Researcher: The target is Immunity protein 70 from Bacillales, possibly a single domain of it, with the sequence MFSIRLSFNSKLIKYSTMTYSAKCYDDELDDGRSIIDDICEIFEETKEIKFIVSGFGQEYWPVSCLFDLSVIIEQLPEVMNKINSDDYNFSLDFYEQGIEREIIFKDNGDGYIKLNCNSRTDWKPNPDTIMMKKGDINMIISDLLNDFIYLGKRLCPSLVNHTLLKEWMGFEV

The starting minibinder is SERIERARADAEELRRLLEEVRDPSARLQKEAAGERVERLLALLNSPEADEYNDGQEKLLANYLRIMERYKRLQ

Modeller: All structures and effects on binding here are computed, reflecting a prediction model's judgement of the interface rather than any measurement.

Researcher: What happens in the first round, with Q29N and R65E in the binder?

Modeller: Predicted binding is greatly reduced, and the variant cannot be placed reliably. Q29, in helix 2, only grazes the target's L66 and F67. R65, in helix 3, lies near the target's R33 but forms a salt bridge with its D37. Glutamate could suit R33 yet repel D37, though either replacement may be responsible.

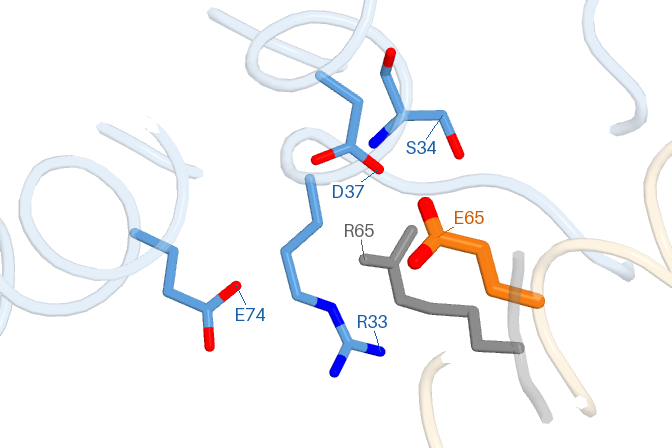
R65E is overlaid on the earlier pose near R33, S34, D37 and E74, with the old side chain gray, the new one orange and target residues blue. Dashes in these pictures mark polar contacts in a single prediction; only those that persist from model to model count as bonds in the text.

Researcher: What about L59A with E68Q, both in helix 3?

Modeller: They are predicted to diminish binding. Leucine 59 rests against the target's Y95 and E96, while alanine reaches only Y95. Position 68 makes no lasting contact either way. Contacts also shift elsewhere, so the lost touch on E96 is only one possible cause.

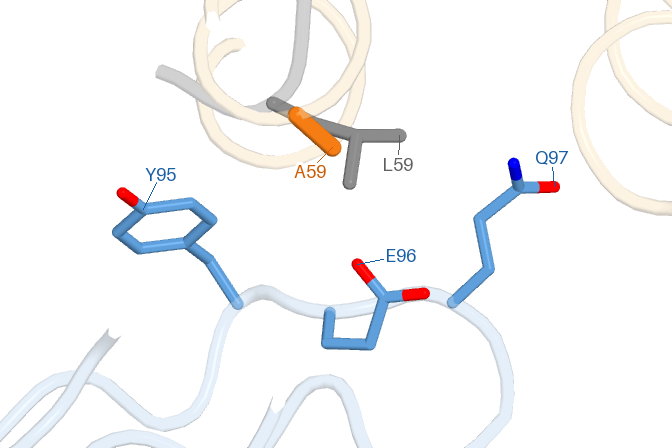
L59A is shown with the target's Y95, E96 and Q97.

Researcher: And K58L with L59M?

Modeller: That variant is far less likely to bind, by the model, and has no dependable pose. K58 pairs its charge with the target's D93 and lies against Y95. Leucine cannot make that salt bridge, which may matter, although methionine also changes the side chain next door.

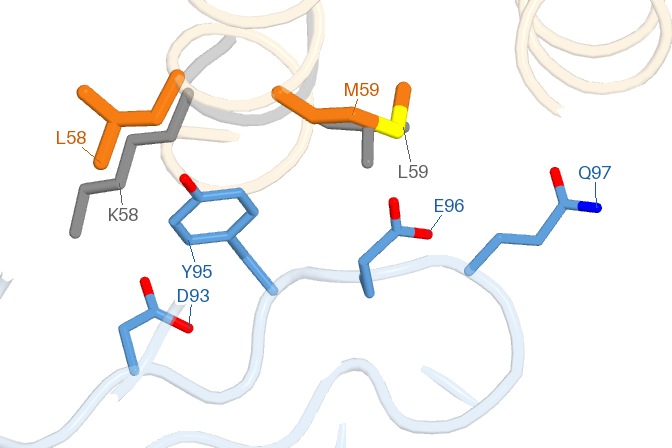
K58L and L59M are overlaid on the earlier pose by the target's D93, Y95, E96 and Q97.

Researcher: How do G55L and E68V fare?

Modeller: They are predicted to be severely damaging, leaving the binder's position uncertain. G55, in helix 3, just brushes the target's D93, Y95 and R120, so leucine may crowd that spot. E68 has no regular partner, but valine is less suited to a helix and could contribute.

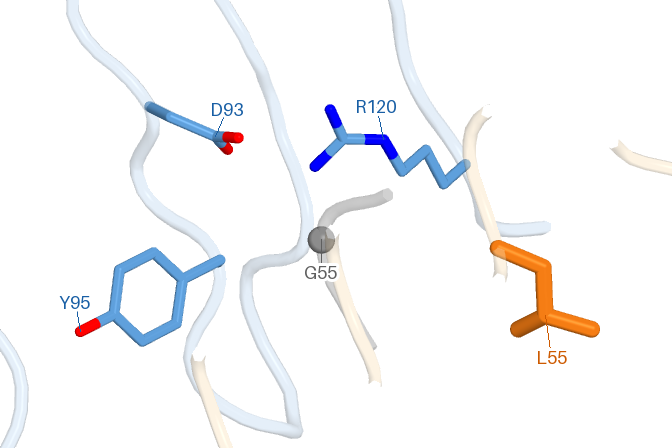
G55L is overlaid on the earlier pose near the target's D93, Y95 and R120.

Researcher: What does R72H do?

Modeller: Predicted binding is essentially unchanged, so the starting design remains the incumbent. R72, late in helix 3, touches the target's D26 and L29 and forms a salt bridge with D26. Histidine still touches both and hydrogen-bonds to D26, suggesting a full charge is unnecessary here.

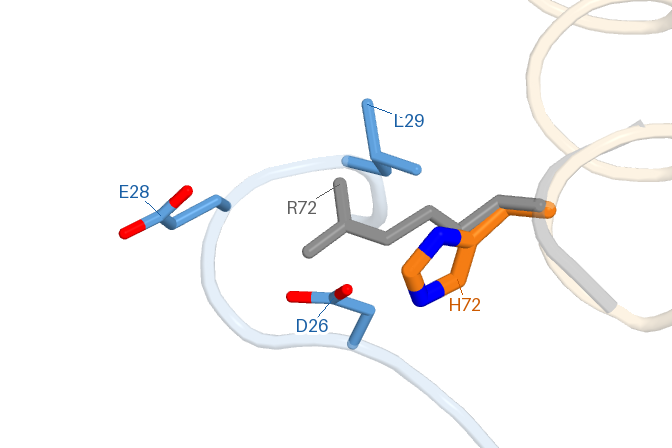
R72H is shown with the target's D26, E28 and L29.

Researcher: And R69M?

Modeller: It is predicted to diminish binding sharply, and no trustworthy pose emerges. R69 reaches from helix 3 to the target's Y25 and S34 and forms salt bridges with D30 and D38. Methionine is long but uncharged, so the acidic pocket probably needs a positive partner.

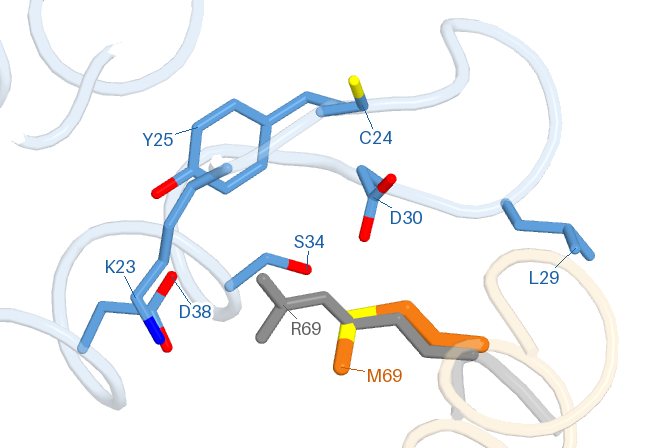
R69M is overlaid on the earlier pose among the target's K23, C24, Y25, L29, D30, S34 and D38.

Researcher: What about K58A?

Modeller: Predicted binding is heavily reduced, with no settled placement. Alanine has neither the charge for the target's D93 nor the lysine's length to lie along Y95. As a lone replacement, it shows how much the prediction depends on K58.

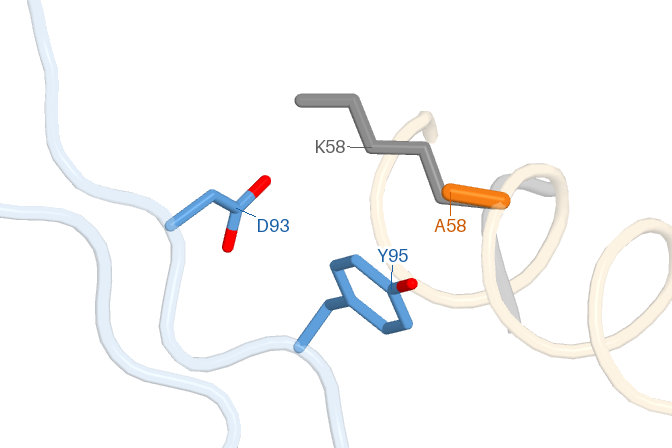
K58A is overlaid on the earlier pose beside the target's D93 and Y95.

Researcher: How does R39E fare?

Modeller: It is predicted to be tolerated, without displacing the incumbent. R39, in helix 2, hydrogen-bonds to the target's Q97 and forms a salt bridge with E100. Glutamate merely skims Q97, and the salt bridge from the binder's R72 to D26 also goes. These interactions appear dispensable.

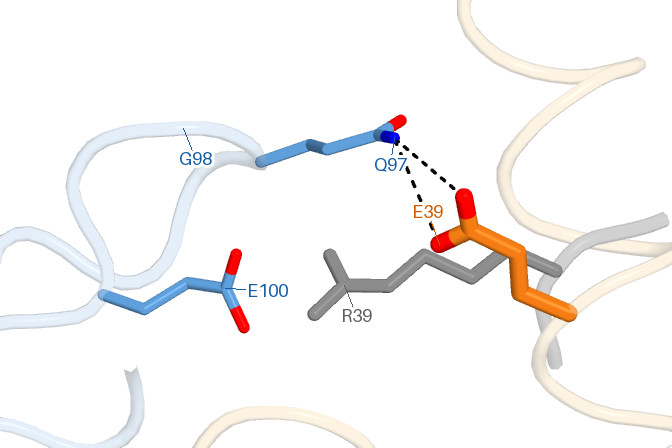
R39E is shown with the target's Q97, G98 and E100.

Researcher: And R36D with I66V?

Modeller: The model rates this variant much less likely to bind and cannot position it convincingly. R36, in helix 2, forms a salt bridge with the target's E96 and leans on Q97, so aspartate would bring like charges together. I66, in helix 3, only grazes the target's D37. Repulsion is plausible, but the replacements are not separated.

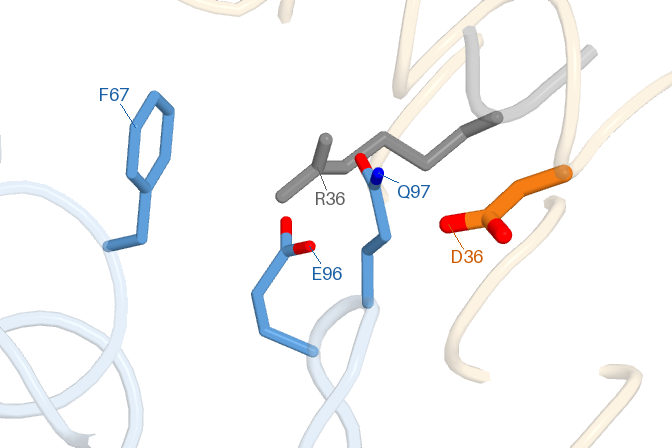
R36D is shown with the target's F67, E96 and Q97.

Researcher: What does R69Q do?

Modeller: It is predicted to be very damaging, again without a reliable pose. Glutamine can hydrogen-bond, but cannot replace arginine's salt bridges to the target's D30 and D38. Together with methionine, it suggests that neither polarity nor hydrophobic bulk is enough here.

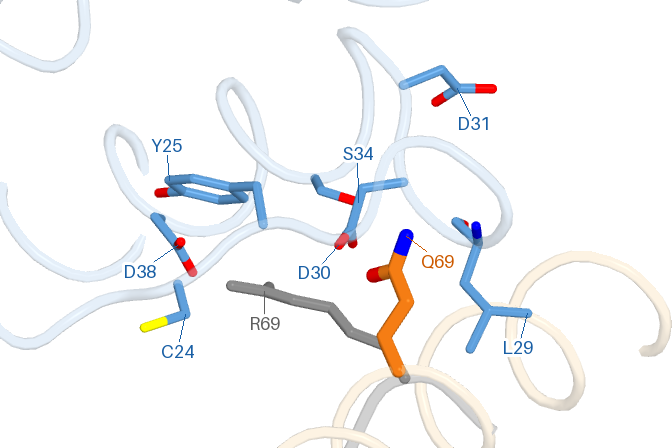
R69Q is overlaid on the earlier pose among the target's C24, Y25, L29, D30, D31, S34 and D38.

Researcher: What about R65K with R72G?

Modeller: Predicted binding is drastically reduced, and the placement is unresolved. Lysine keeps the charge that pairs with the target's D37, but changes its reach and geometry. Glycine removes the side chain touching the target's D26 and L29 and may loosen the helix. Either could explain the loss.

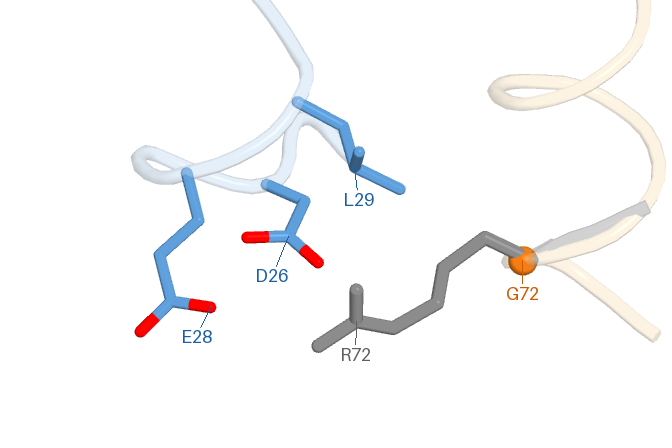
R72G is overlaid on the earlier pose near the target's D26, E28 and L29.

Researcher: And K58A with L73N?

Modeller: The pair is predicted to diminish binding greatly, with no credible pose. Asparagine puts a polar group where L73, near the end of helix 3, meets the target's C24. Since K58A alone is similarly damaging, this says little about position 73.

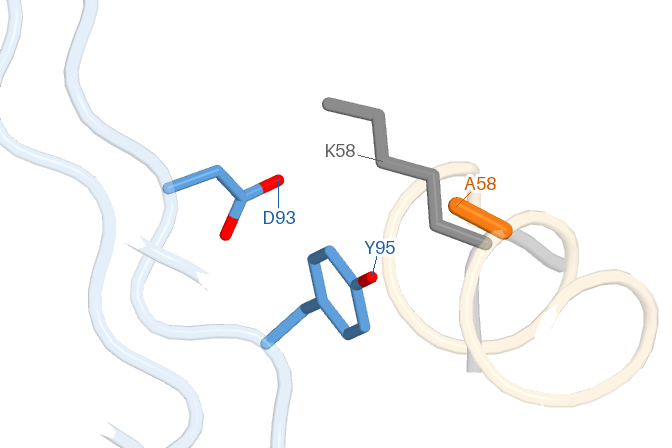
K58A is overlaid on the earlier pose next to the target's D93 and Y95.

Researcher: How do R39L and L59K fare?

Modeller: Predicted binding is reduced. Leucine 39 loses touch with the target. Lysine 59 takes over the salt bridge to the target's E100 and meets E96 and Q97, but leaves Y95. Because R39E is tolerated, position 59 is the likelier cause, though that is an inference.

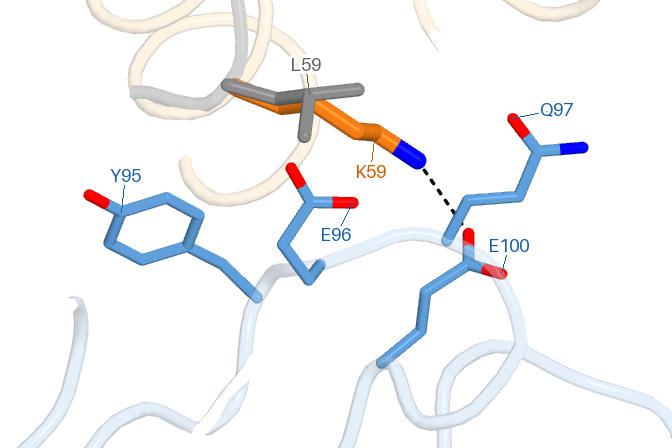
L59K is shown with the target's Y95, E96, Q97 and E100.

Researcher: What about N53D with Y63L?

Modeller: Predicted binding stays about level, and the starting design is still the incumbent. In the loop before helix 3, aspartate 53 turns a simple contact with the target's R120 into a salt bridge. Leucine 63 gives up tyrosine's hydrogen bond to the target's E96 and hardly reaches it. A gain may offset a loss, or both may be minor.

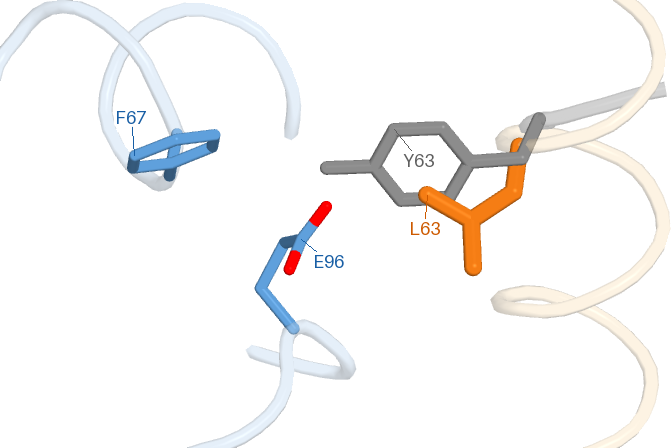
Y63L is shown with the target's F67 and E96.

Researcher: What does R36L do?

Modeller: It is predicted to boost binding, and becomes the incumbent. The salt bridge to the target's E96 goes, but leucine stays against Q97. Backbone hydrogen bonds now link Q97 with the binder's L36 and A32, and the binder's L59 also reaches Q97. A compact, uncharged side chain may let this target loop settle closer, whereas the earlier aspartate would risk repelling E96.

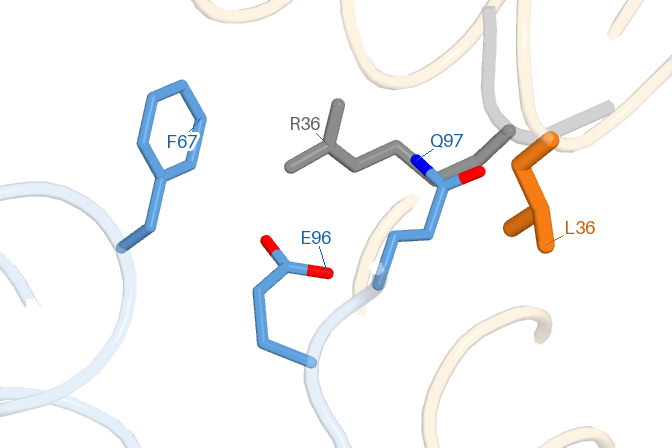
R36L is shown with the target's F67, E96 and Q97.

Researcher: And Q29L with L59N, added to that incumbent?

Modeller: Predicted binding is improved, and both are carried forward. Leucine 29 nestles against the target's L66 and F67, a hydrophobic patch that glutamine only grazed. Asparagine 59 keeps contact with Y95 and E96 while adding hydrogen bonds to E96 and the Q97 backbone, which its short amide seems well placed to make. Elsewhere, the binder's R69 gains a hydrogen bond to the target's C24 backbone, while R39 loses its hydrogen bond to Q97. Neither replacement can be credited alone.

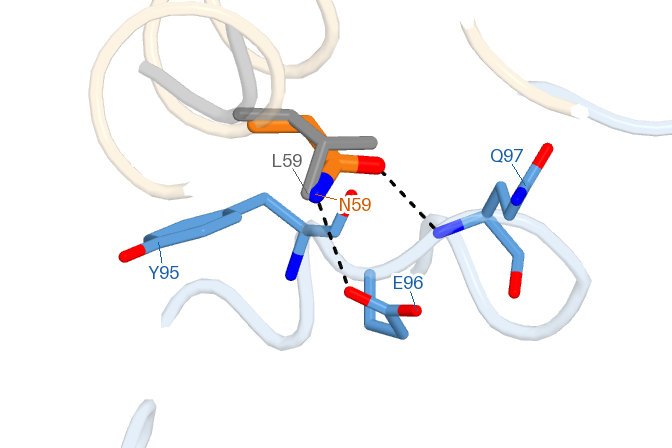
L59N is shown with the target's Y95, E96 and Q97.

Researcher: Which design is best overall?

Modeller: The one carrying Q29L, R36L and L59N, which has a confidently modelled interface and is far more likely to bind than the start, by the model. Its sequence is SERIERARADAEELRRLLEEVRDPSARLLKEAAGELVERLLALLNSPEADEYNDGQEKNLANYLRIMERYKRLQ

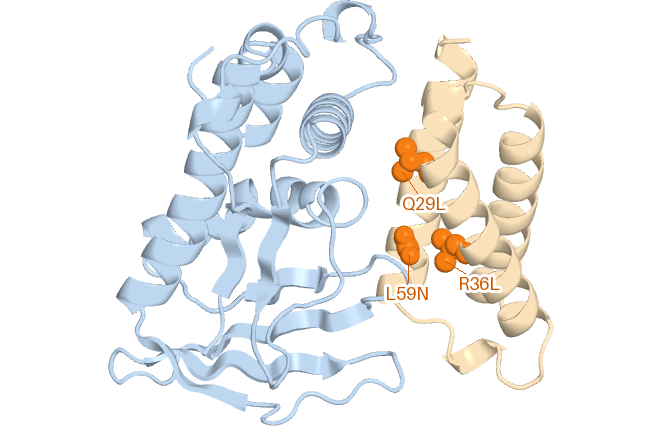
The final complex is shown with the target pale blue, the binder pale orange and the side chains that differ from the start as orange spheres.

Researcher: So what does this target want from a binder?

Modeller: The predictions favor positive anchors on helix 3: lysine at 58 for the target's D93 and Y95, and arginine at 69 for its D30 and D38. On helix 2, they favor leucine at 36 against the target's Q97. They also favor, as a pair, leucine at 29 for the target's L66 and F67 and asparagine at 59 for its E96 and Q97 backbone. Binder positions 39 and 72 have some freedom, tolerating glutamate and histidine respectively.

Above all, the predictions argue against removing the charge at 58 or 69. Less certainly, since these come from paired replacements, they discourage bulk at 55, an acid at 36, glycine at 72 and replacing the arginine at 65.